# Redesigning an antibody Fv against a RelE/ParE family toxin

The target, a type II toxin-antitoxin system RelE/ParE family toxin from Streptosporangiaceae: MAFTIILGSKIAEEQVDSLTDSEFAALMEVYETLRLVPENGEKLKREAPDGSAIRMITHRGIEVIYHIVGHAVEVVIIRVNRFPT

The starting antibody Fv: VH: DVQLQESGPSLVKPSQTLSLTCSVTGDSFSSNMWSWIRKFPGNRLEYMGYVATKRRRSYNPSLKSRISITRDTSKNQYYLDLNSVTTEDTATYYCANYDTDYWGQGTLVTVSA VL: DIVLTQSPATLSVTPGNSVSLSCRASQSVILLLHWYQQKSHESPRLLIKAVTTLQSGIPSRFSGSGSGTDFTLSINSVETEDFGMYFCQQDRRGRQTFGGGTKLEIK

Predicted complex (target, then binder):
Amino acid sequence: MAFTIILGSKIAEEQVDSLTDSEFAALMEVYETLRLVPENGEKLKREAPDGSAIRMITHRGIEVIYHIVGHAVEVVIIRVNRFPT
Amino acid sequence: DVQLQESGPSLVKPSQTLSLTCSVTGDSFSSNMWSWIRKFPGNRLEYMGYVATKRRRSYNPSLKSRISITRDTSKNQYYLDLNSVTTEDTATYYCANYDTDYWGQGTLVTVSA
Amino acid sequence: DIVLTQSPATLSVTPGNSVSLSCRASQSVILLLHWYQQKSHESPRLLIKAVTTLQSGIPSRFSGSGSGTDFTLSINSVETEDFGMYFCQQDRRGRQTFGGGTKLEIK
């Protein structure tokens, strides 16, 4: 199953805009996981407004916070945080 | 329920800049990444690049010195600028979303003296 | 960059027969391989996403298979509306490339 990836907030858009080239390349690698197997991300204790679990993936100095809208086959990115390495 | 439409000149002279606009109607312009793709005579498709955010863009390396893809969220439009064109840039130009499940109708641009 | 090689370049078929179109990648694209149809004077249409996921409105006679570097689009009992160009596309790490296409034509 292949999911469509949506930047779900203006904050996420601004975070992506500020990434370095290396961090953006890392984000595009996370996109591969989100498009194929978004359920592999760590469930957090919070839920999105639609009741879906909020999940997290960390990869190469970034942290992607998202939730899955299963009926629409969509992944909605809420945050893209950075961790200097 | 996203619709895309290309606009711009159909004829451009060599050495000039080819400038196209894609107008997007429907939902979620700022939530998506937007692409330009072209089809040469002979049915070869080339992915030209995409714009993700104001500053995050990705371009085909073969075009990198000549291409710019920009967007204007207030107008729901994004743009292609291709500098220093030659007759080899004659193609049908398509706008599409990043996932390429929505395409514009295409616009033929001929580069000729 | 990942090169996609489609074969054959042209495939002639009598309607009612079944065909398979090949796409091979120079490097693994895992499952990030998609198939498009383009008929004359139309925009490309996404048929199959991620190797096997048939898109809404696409007839069930279309199917996809493969993984990694070797992929196949199958059309069971070709119909006259199926003639046209077929492209594979990969988008691994945000670096999209297309195959050279296969022209499906009436025999």

The target site spans a strand (T4 to L7), helical residues including E13, V16, D17, F24, M28, Y31, E32, R35 and L36, and nearby loops. Antibody residues are marked heavy or light and numbered sequentially along each chain; unmarked residues belong to the target.

Every structure and binding outcome here is a prediction, with no affinity measurements behind it. Each candidate is built on, and compared with, the best design so far, called the working design.

## Heavy S30D + heavy R56Y + light T53W

What happens with an added acid and two new aromatics? The modelled interface deteriorates sharply. Heavy Y56, in CDR-H2, trades arginine's salt bridge with D21 for a hydrogen bond, light W53 lies against M1, A2 and V73, and heavy D30 still only grazes E13. Heavy Y50 and heavy A52 lose F24, which may outweigh the gains.

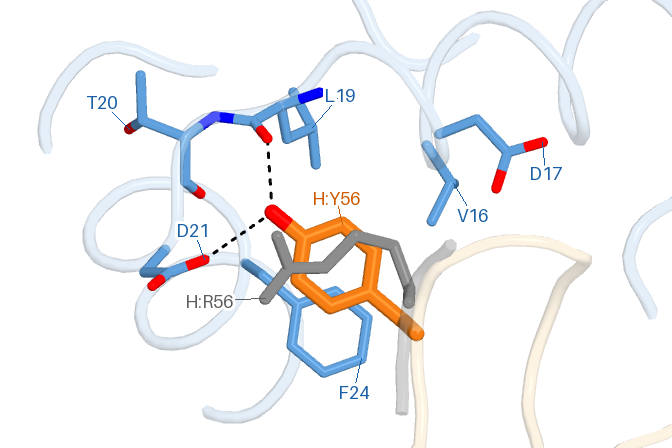
Heavy R56Y near V16, D17, D21 and F24, with the old side chain gray, the new one orange and target residues blue. The close-ups each come from a single predicted structure, whose polar contacts are dashed; the text follows the consensus of the predictions, so the two can differ.

## Light G94F

How does a ring fare in place of this CDR-L3 glycine? It gives a much poorer predicted binder. Glycine brushed M28, but phenylalanine finds no stable contact. Heavy Y50 loses F24 and heavy S31 loses a hydrogen bond to L7, suggesting that the bulk disturbs this pose.

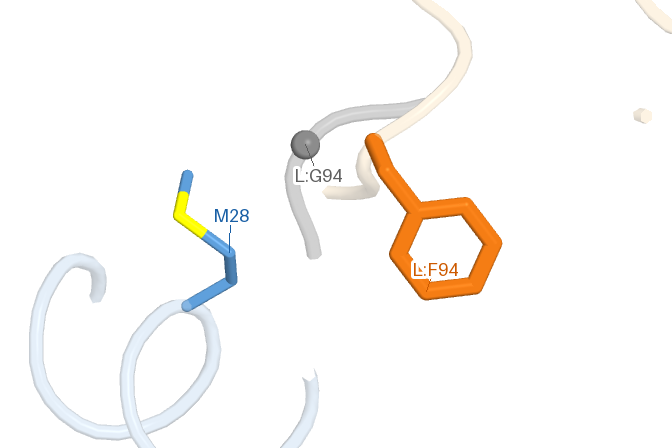
Light G94F beside M28.

## Heavy S31Y + heavy R56L + light R93L + light G94N

What follows when two arginines become leucines and two small residues grow? The modelled interface deteriorates badly. The leucines keep some packing but forfeit salt bridges to D21 and E29. Light N94 reaches M28, while heavy Y31 abandons serine's hydrogen bonds to the L7 backbone. Losing these polar anchors probably contributes.

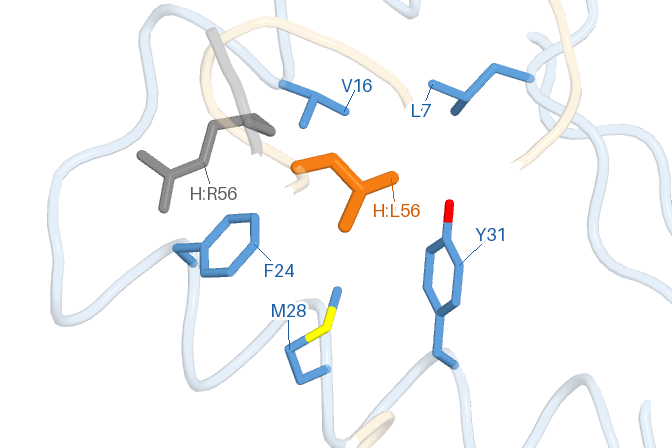
Heavy R56L with V16, F24 and M28, the old binder laid onto the new pose.

## Heavy A52Y

What does tyrosine do at this CDR-H2 position? The modelled interface improves. Alanine touched only F24; tyrosine nestles against L7, V16, F24 and Y31 and hydrogen-bonds to Y31. A ring with a polar tip appears to suit this largely hydrophobic patch, even though heavy D99 loses its salt bridge to R35. The mutation joins the working design.

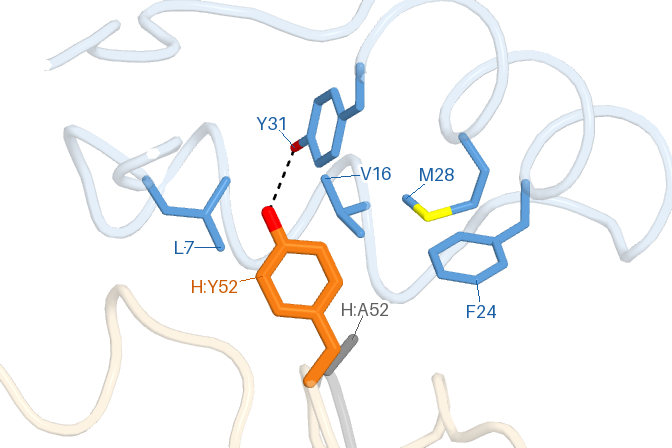
Heavy A52Y among L7, V16, F24, M28 and Y31.

## Heavy S31T + heavy Y98E + heavy D99E + light A50G

How do two CDR-H3 glutamates fare alongside two small changes? This candidate is a far poorer predicted binder. Both glutamates form salt bridges with R35, but heavy E99 gives up a hydrogen bond to T4, heavy T31 loses the backbone bond to L7, and light G50 leaves A2. Extra charge pairing apparently cannot compensate.

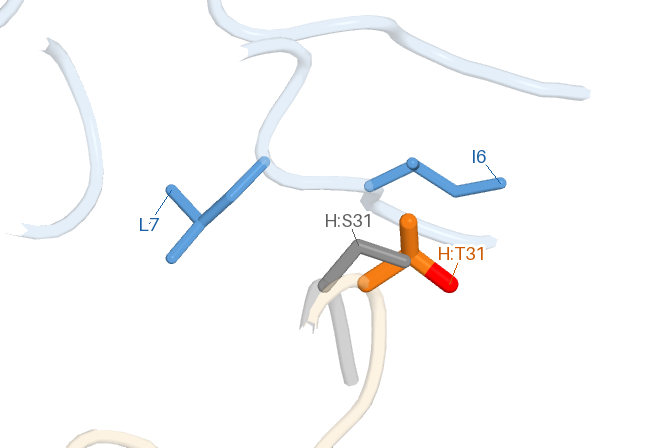
Heavy S31T beside I6 and L7.

## Heavy Y52R + light I30M + light L31I + light R92Y

What if arginine and tyrosine trade roles while CDR-L1 is reshaped? The modelled interface deteriorates severely, and no reliable pose emerges. Previously, light I30 and light L31 touched L36, and light R92 paired with E32. Putting a charge into the hydrophobic patch at heavy 52 is a plausible cause, though it is not isolated.

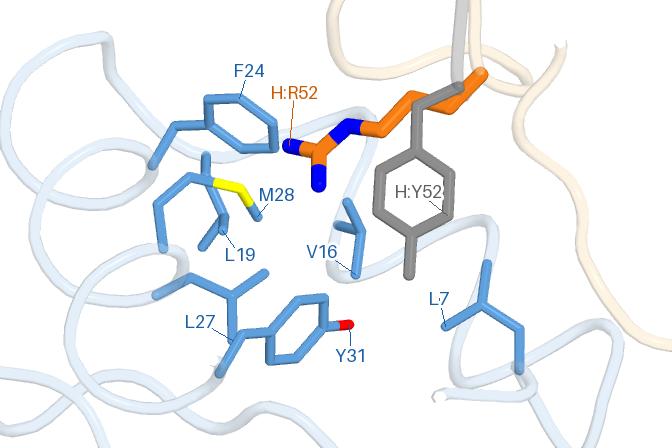
Heavy Y52R near L7, V16, F24 and Y31, the variant laid onto the earlier design's pose.

## Light L32F

What does a larger hydrophobic residue do in CDR-L1? Here it makes a much poorer predicted binder. Phenylalanine adds R35 to leucine's contacts with E32 and L36, but light I30 and light L31 lose L36, and heavy Y98 loses R35. In this setting, the ring may displace its neighbours.

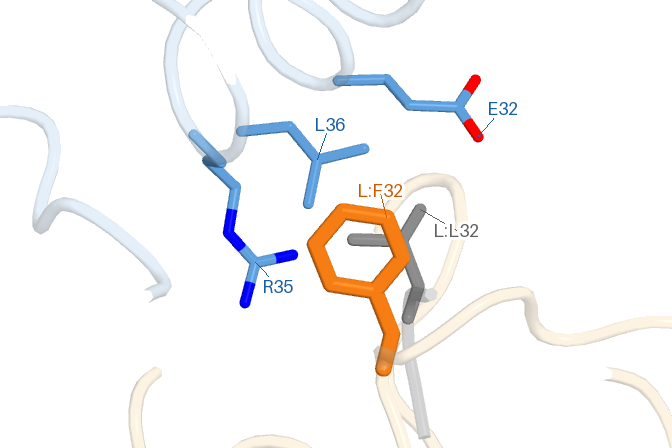
Light L32F beside E32, R35 and L36.

## Heavy Y98W

Does ring size matter at this CDR-H3 position? The modelled interface holds about level. Tryptophan rests against R35 as tyrosine did, so the rings seem interchangeable, despite a restored salt bridge from light D91 to R35. The working design keeps tyrosine.

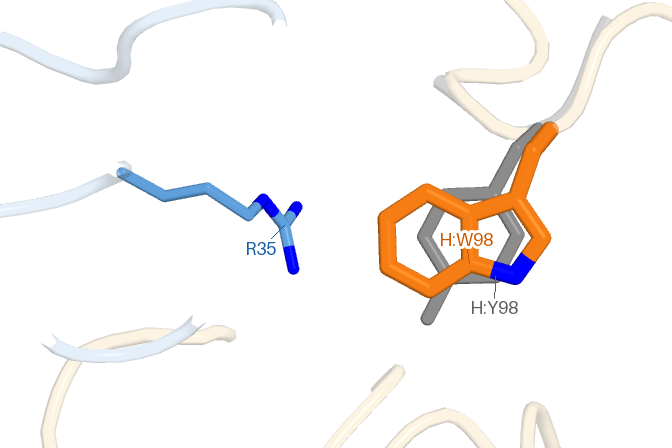
Heavy Y98W beside R35.

## Heavy R56K + heavy Y98Q + light G94F

What comes of combining lysine, glutamine and phenylalanine? The result is a better predicted binder. Heavy K56 drops the D21 salt bridge but lies along V16, D17, L19 and F24, hydrogen-bonding to the L19 backbone. Heavy Q98 leaves R35 to bond with the I5 backbone.

Light F94, unfavorable alone in the starting design, now contacts M28, Y31 and R35. Removing the heavy Y98 ring may make room, although heavy Y52 is also new since that attempt. All three mutations are carried forward, sharing the credit.

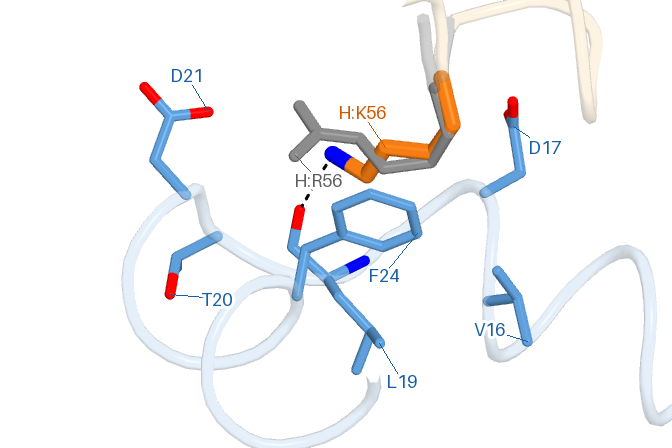
Heavy R56K with V16, D17, L19, D21 and F24.

## Heavy N32L + heavy M33F + heavy Y52F + heavy K56H

How does a more hydrophobic heavy-chain surface perform? The modelled interface deteriorates greatly. Heavy L32 gains L7 and Y31, but heavy F33 retains only a trace of methionine's contact with M28. Heavy F52 loses L7 and, lacking a hydroxyl, the hydrogen bond to Y31. Heavy H56 stops packing against V16 and D17. Any of these losses could matter.

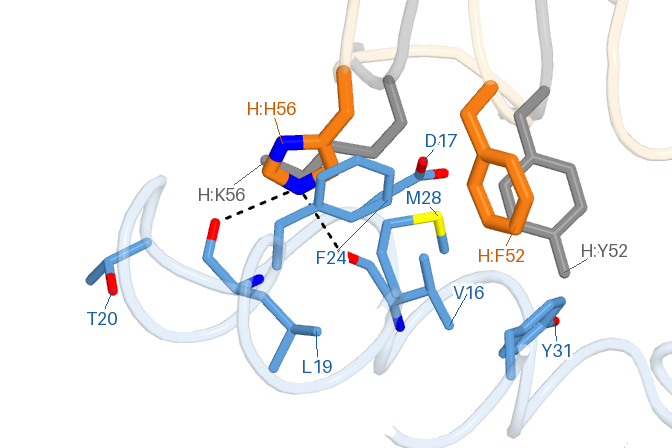
Heavy K56H and heavy Y52F near V16, L19, F24, M28 and Y31.

## Heavy S31R + heavy R55S + light L32F

What if arginine moves from CDR-H2 to CDR-H1 as light 32 grows? Predicted binding is essentially unchanged. Heavy R31 loosens serine's hold on L7, and heavy S55 replaces the D17 salt bridge with hydrogen bonds. Light F32 adds A2 and E32, perhaps offsetting the losses. The working design stays.

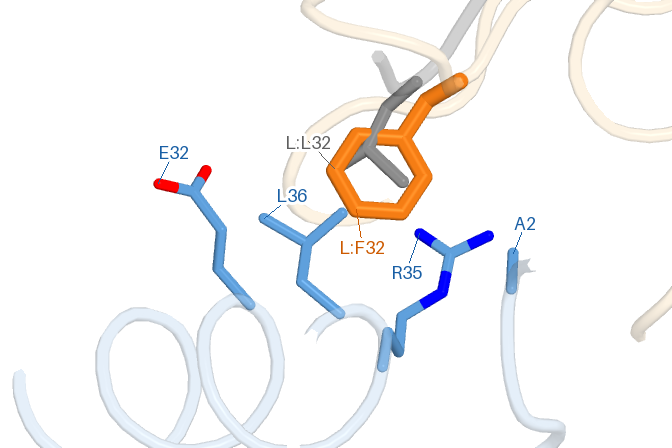
Light L32F with A2, E32, R35 and L36.

## Heavy M33F + heavy T53S + heavy R55E + light R93V

What happens when two arginines go, alongside two neutral swaps? This is a far poorer predicted binder. Heavy E55 puts negative charge beside D17, and light V93 surrenders salt bridges to E29 and E32. Heavy S53 keeps its D17 hydrogen bond but sheds threonine's packing, while heavy F33 still meets M28. Weaker charge matching with the acidic helices is a likely contributor.

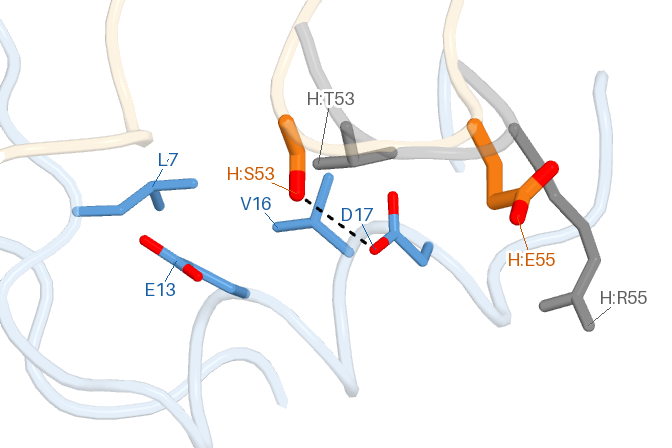
Heavy T53S and heavy R55E near E13, V16 and D17.

## Heavy S31R + light I30N + light L32F

How does this arginine and phenylalanine pair fare with a polar light 30? The modelled interface neither improves nor deteriorates appreciably. Heavy R31 lies against I6 and L7 without serine's hydrogen bond, and light F32 adds E32. Light N30 exchanges packing on E32 and L36 for a hydrogen bond to E32. The trades appear to balance, and none is kept.

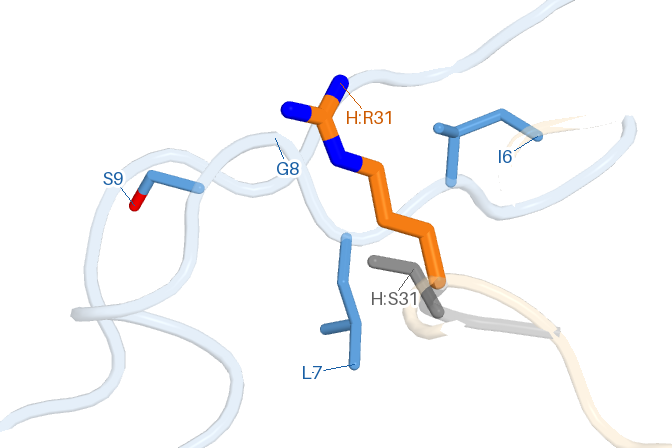
Heavy S31R beside I6, L7, G8 and S9.

## Heavy F29I + heavy S31R + heavy N32Q + light L32F

And with two further CDR-H1 mutations instead? The modelled interface improves. Heavy R31 rests on I6 and forms a backbone-to-backbone hydrogen bond with L7, while light F32 covers E32, R35 and L36. Heavy I29, like its predecessor, stays off the target, and heavy Q32 only skims I5. They may help position the loop, but the contacts do not settle this. All four enter the working design.

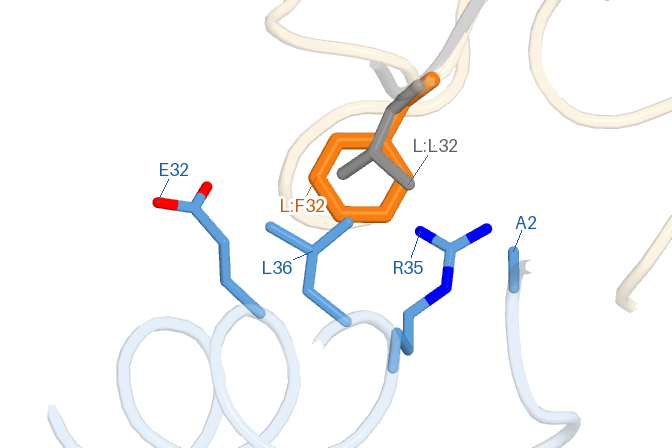
Light L32F near A2, E32, R35 and L36.

## Heavy R55K

Does the choice of basic residue matter beside D17? The candidate is a comparable predicted binder. Lysine keeps the packing and backbone hydrogen bond but loses the salt bridge, which therefore seems dispensable. Arginine remains.

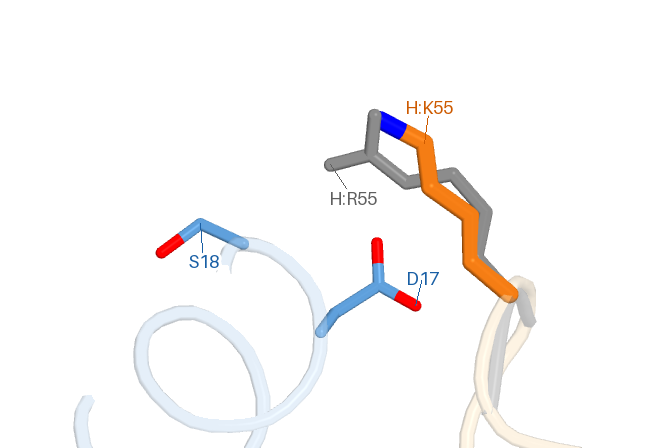
Heavy R55K beside D17 and S18.

## Heavy S30T + heavy Y50R + heavy Y52E + light D91K

What follows from charging two tyrosine positions and reversing an acid, with threonine at heavy 30? The modelled interface deteriorates drastically, leaving no trustworthy pose. Heavy S30 and heavy Y50 had only glancing contacts. Likelier causes are placing glutamate in the hydrophobic patch and turning light D91, the salt-bridge partner of R35, into a like charge.

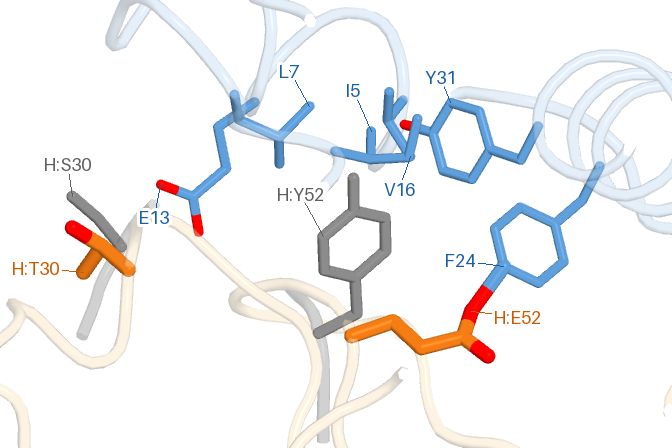
Heavy Y52E and heavy S30T near L7, E13, V16, F24 and Y31.

## Heavy M33W + heavy K56A + light R93K + light F94D

What happens when heavy 33 grows and three other contact residues shrink? A much poorer predicted binder results. Heavy W33 adds Y31, but heavy A56 retains only F24, and light D94 loses Y31 and R35. Light K93, though still positive, no longer holds M28, E29 or E32. Charge alone apparently does not preserve those contacts here.

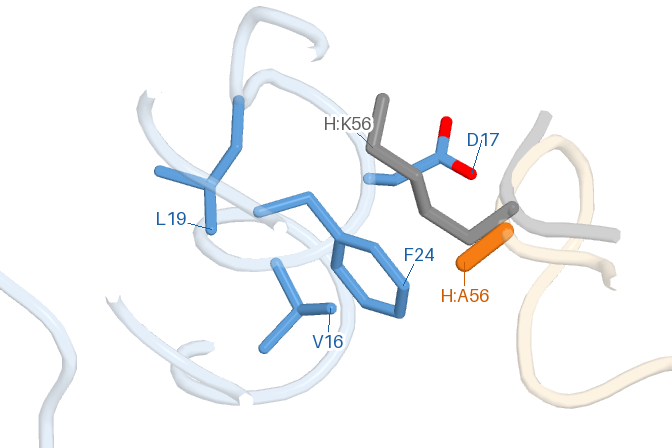
Heavy K56A with V16, D17, L19 and F24.

## Heavy S30T

What does one extra methyl group do in CDR-H1? Predicted binding scarcely moves. Threonine rests against E13, which serine only brushed, suggesting that this edge position tolerates either. Serine stays.

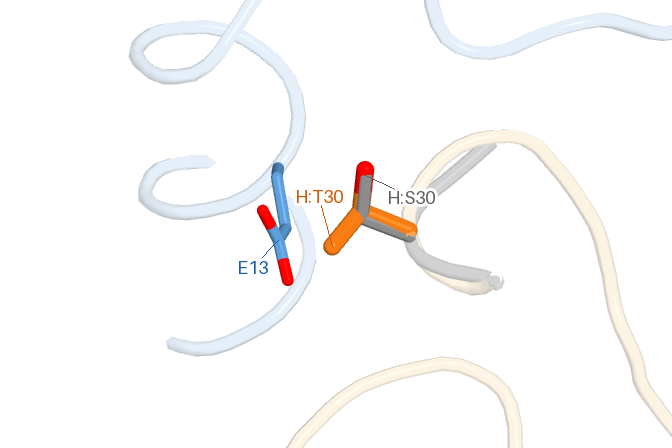
Heavy S30T beside E13.

## The final design

The best design carries heavy F29I + heavy S31R + heavy N32Q + heavy A52Y + heavy R56K + heavy Y98Q + light L32F + light G94F. It is a far better predicted binder than the start, with a confidently modelled interface.

Its sequence: VH: DVQLQESGPSLVKPSQTLSLTCSVTGDSISRQMWSWIRKFPGNRLEYMGYVYTKRKRSYNPSLKSRISITRDTSKNQYYLDLNSVTTEDTATYYCANQDTDYWGQGTLVTVSA VL: DIVLTQSPATLSVTPGNSVSLSCRASQSVILFLHWYQQKSHESPRLLIKAVTTLQSGIPSRFSGSGSGTDFTLSINSVETEDFGMYFCQQDRRFRQTFGGGTKLEIK

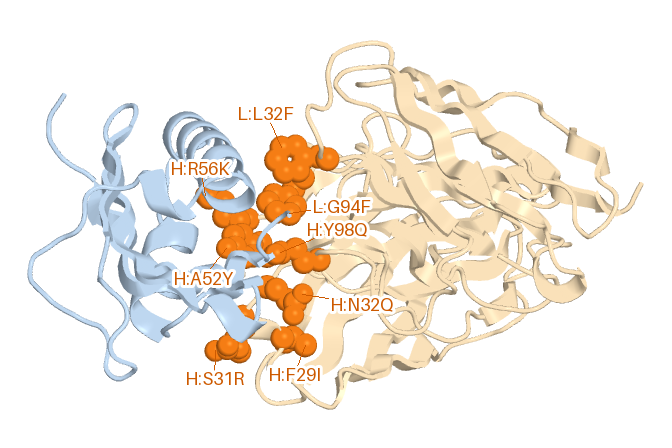
The whole final complex, with the target pale blue, the binder pale orange and side chains that differ from the start as orange spheres.

## What this target wants

The predictions favor tyrosine at heavy 52, filling the patch formed by L7, V16, F24 and Y31. It is the only mutation that improves the modelled interface by itself.

Around it, the favored design meets the acidic helices with basic residues: heavy R71 at E13, heavy R55 at D17, and light R92 and light R93 at E32, the latter also reaching E29. Heavy 55 tolerates lysine, and serine in combination. Heavy T53 hydrogen-bonds to D17, while the long heavy K56 spans V16 to F24. The target's R35 takes an acid, light D91.

The strand calls for hydrogen-bond partners: the heavy R31 backbone at L7, heavy Q98 at I5, and heavy D99 and light K49 at T4. Phenylalanines at light 32 and light 94 flank R35, but depend on context, since each is unfavorable when first tried alone.

The predictions disfavor combinations that put charge at heavy 52, aromatics at heavy 33, like charges beside D17 or R35, or a replacement for light R93. Those warnings come from grouped mutations, so individual blame remains uncertain.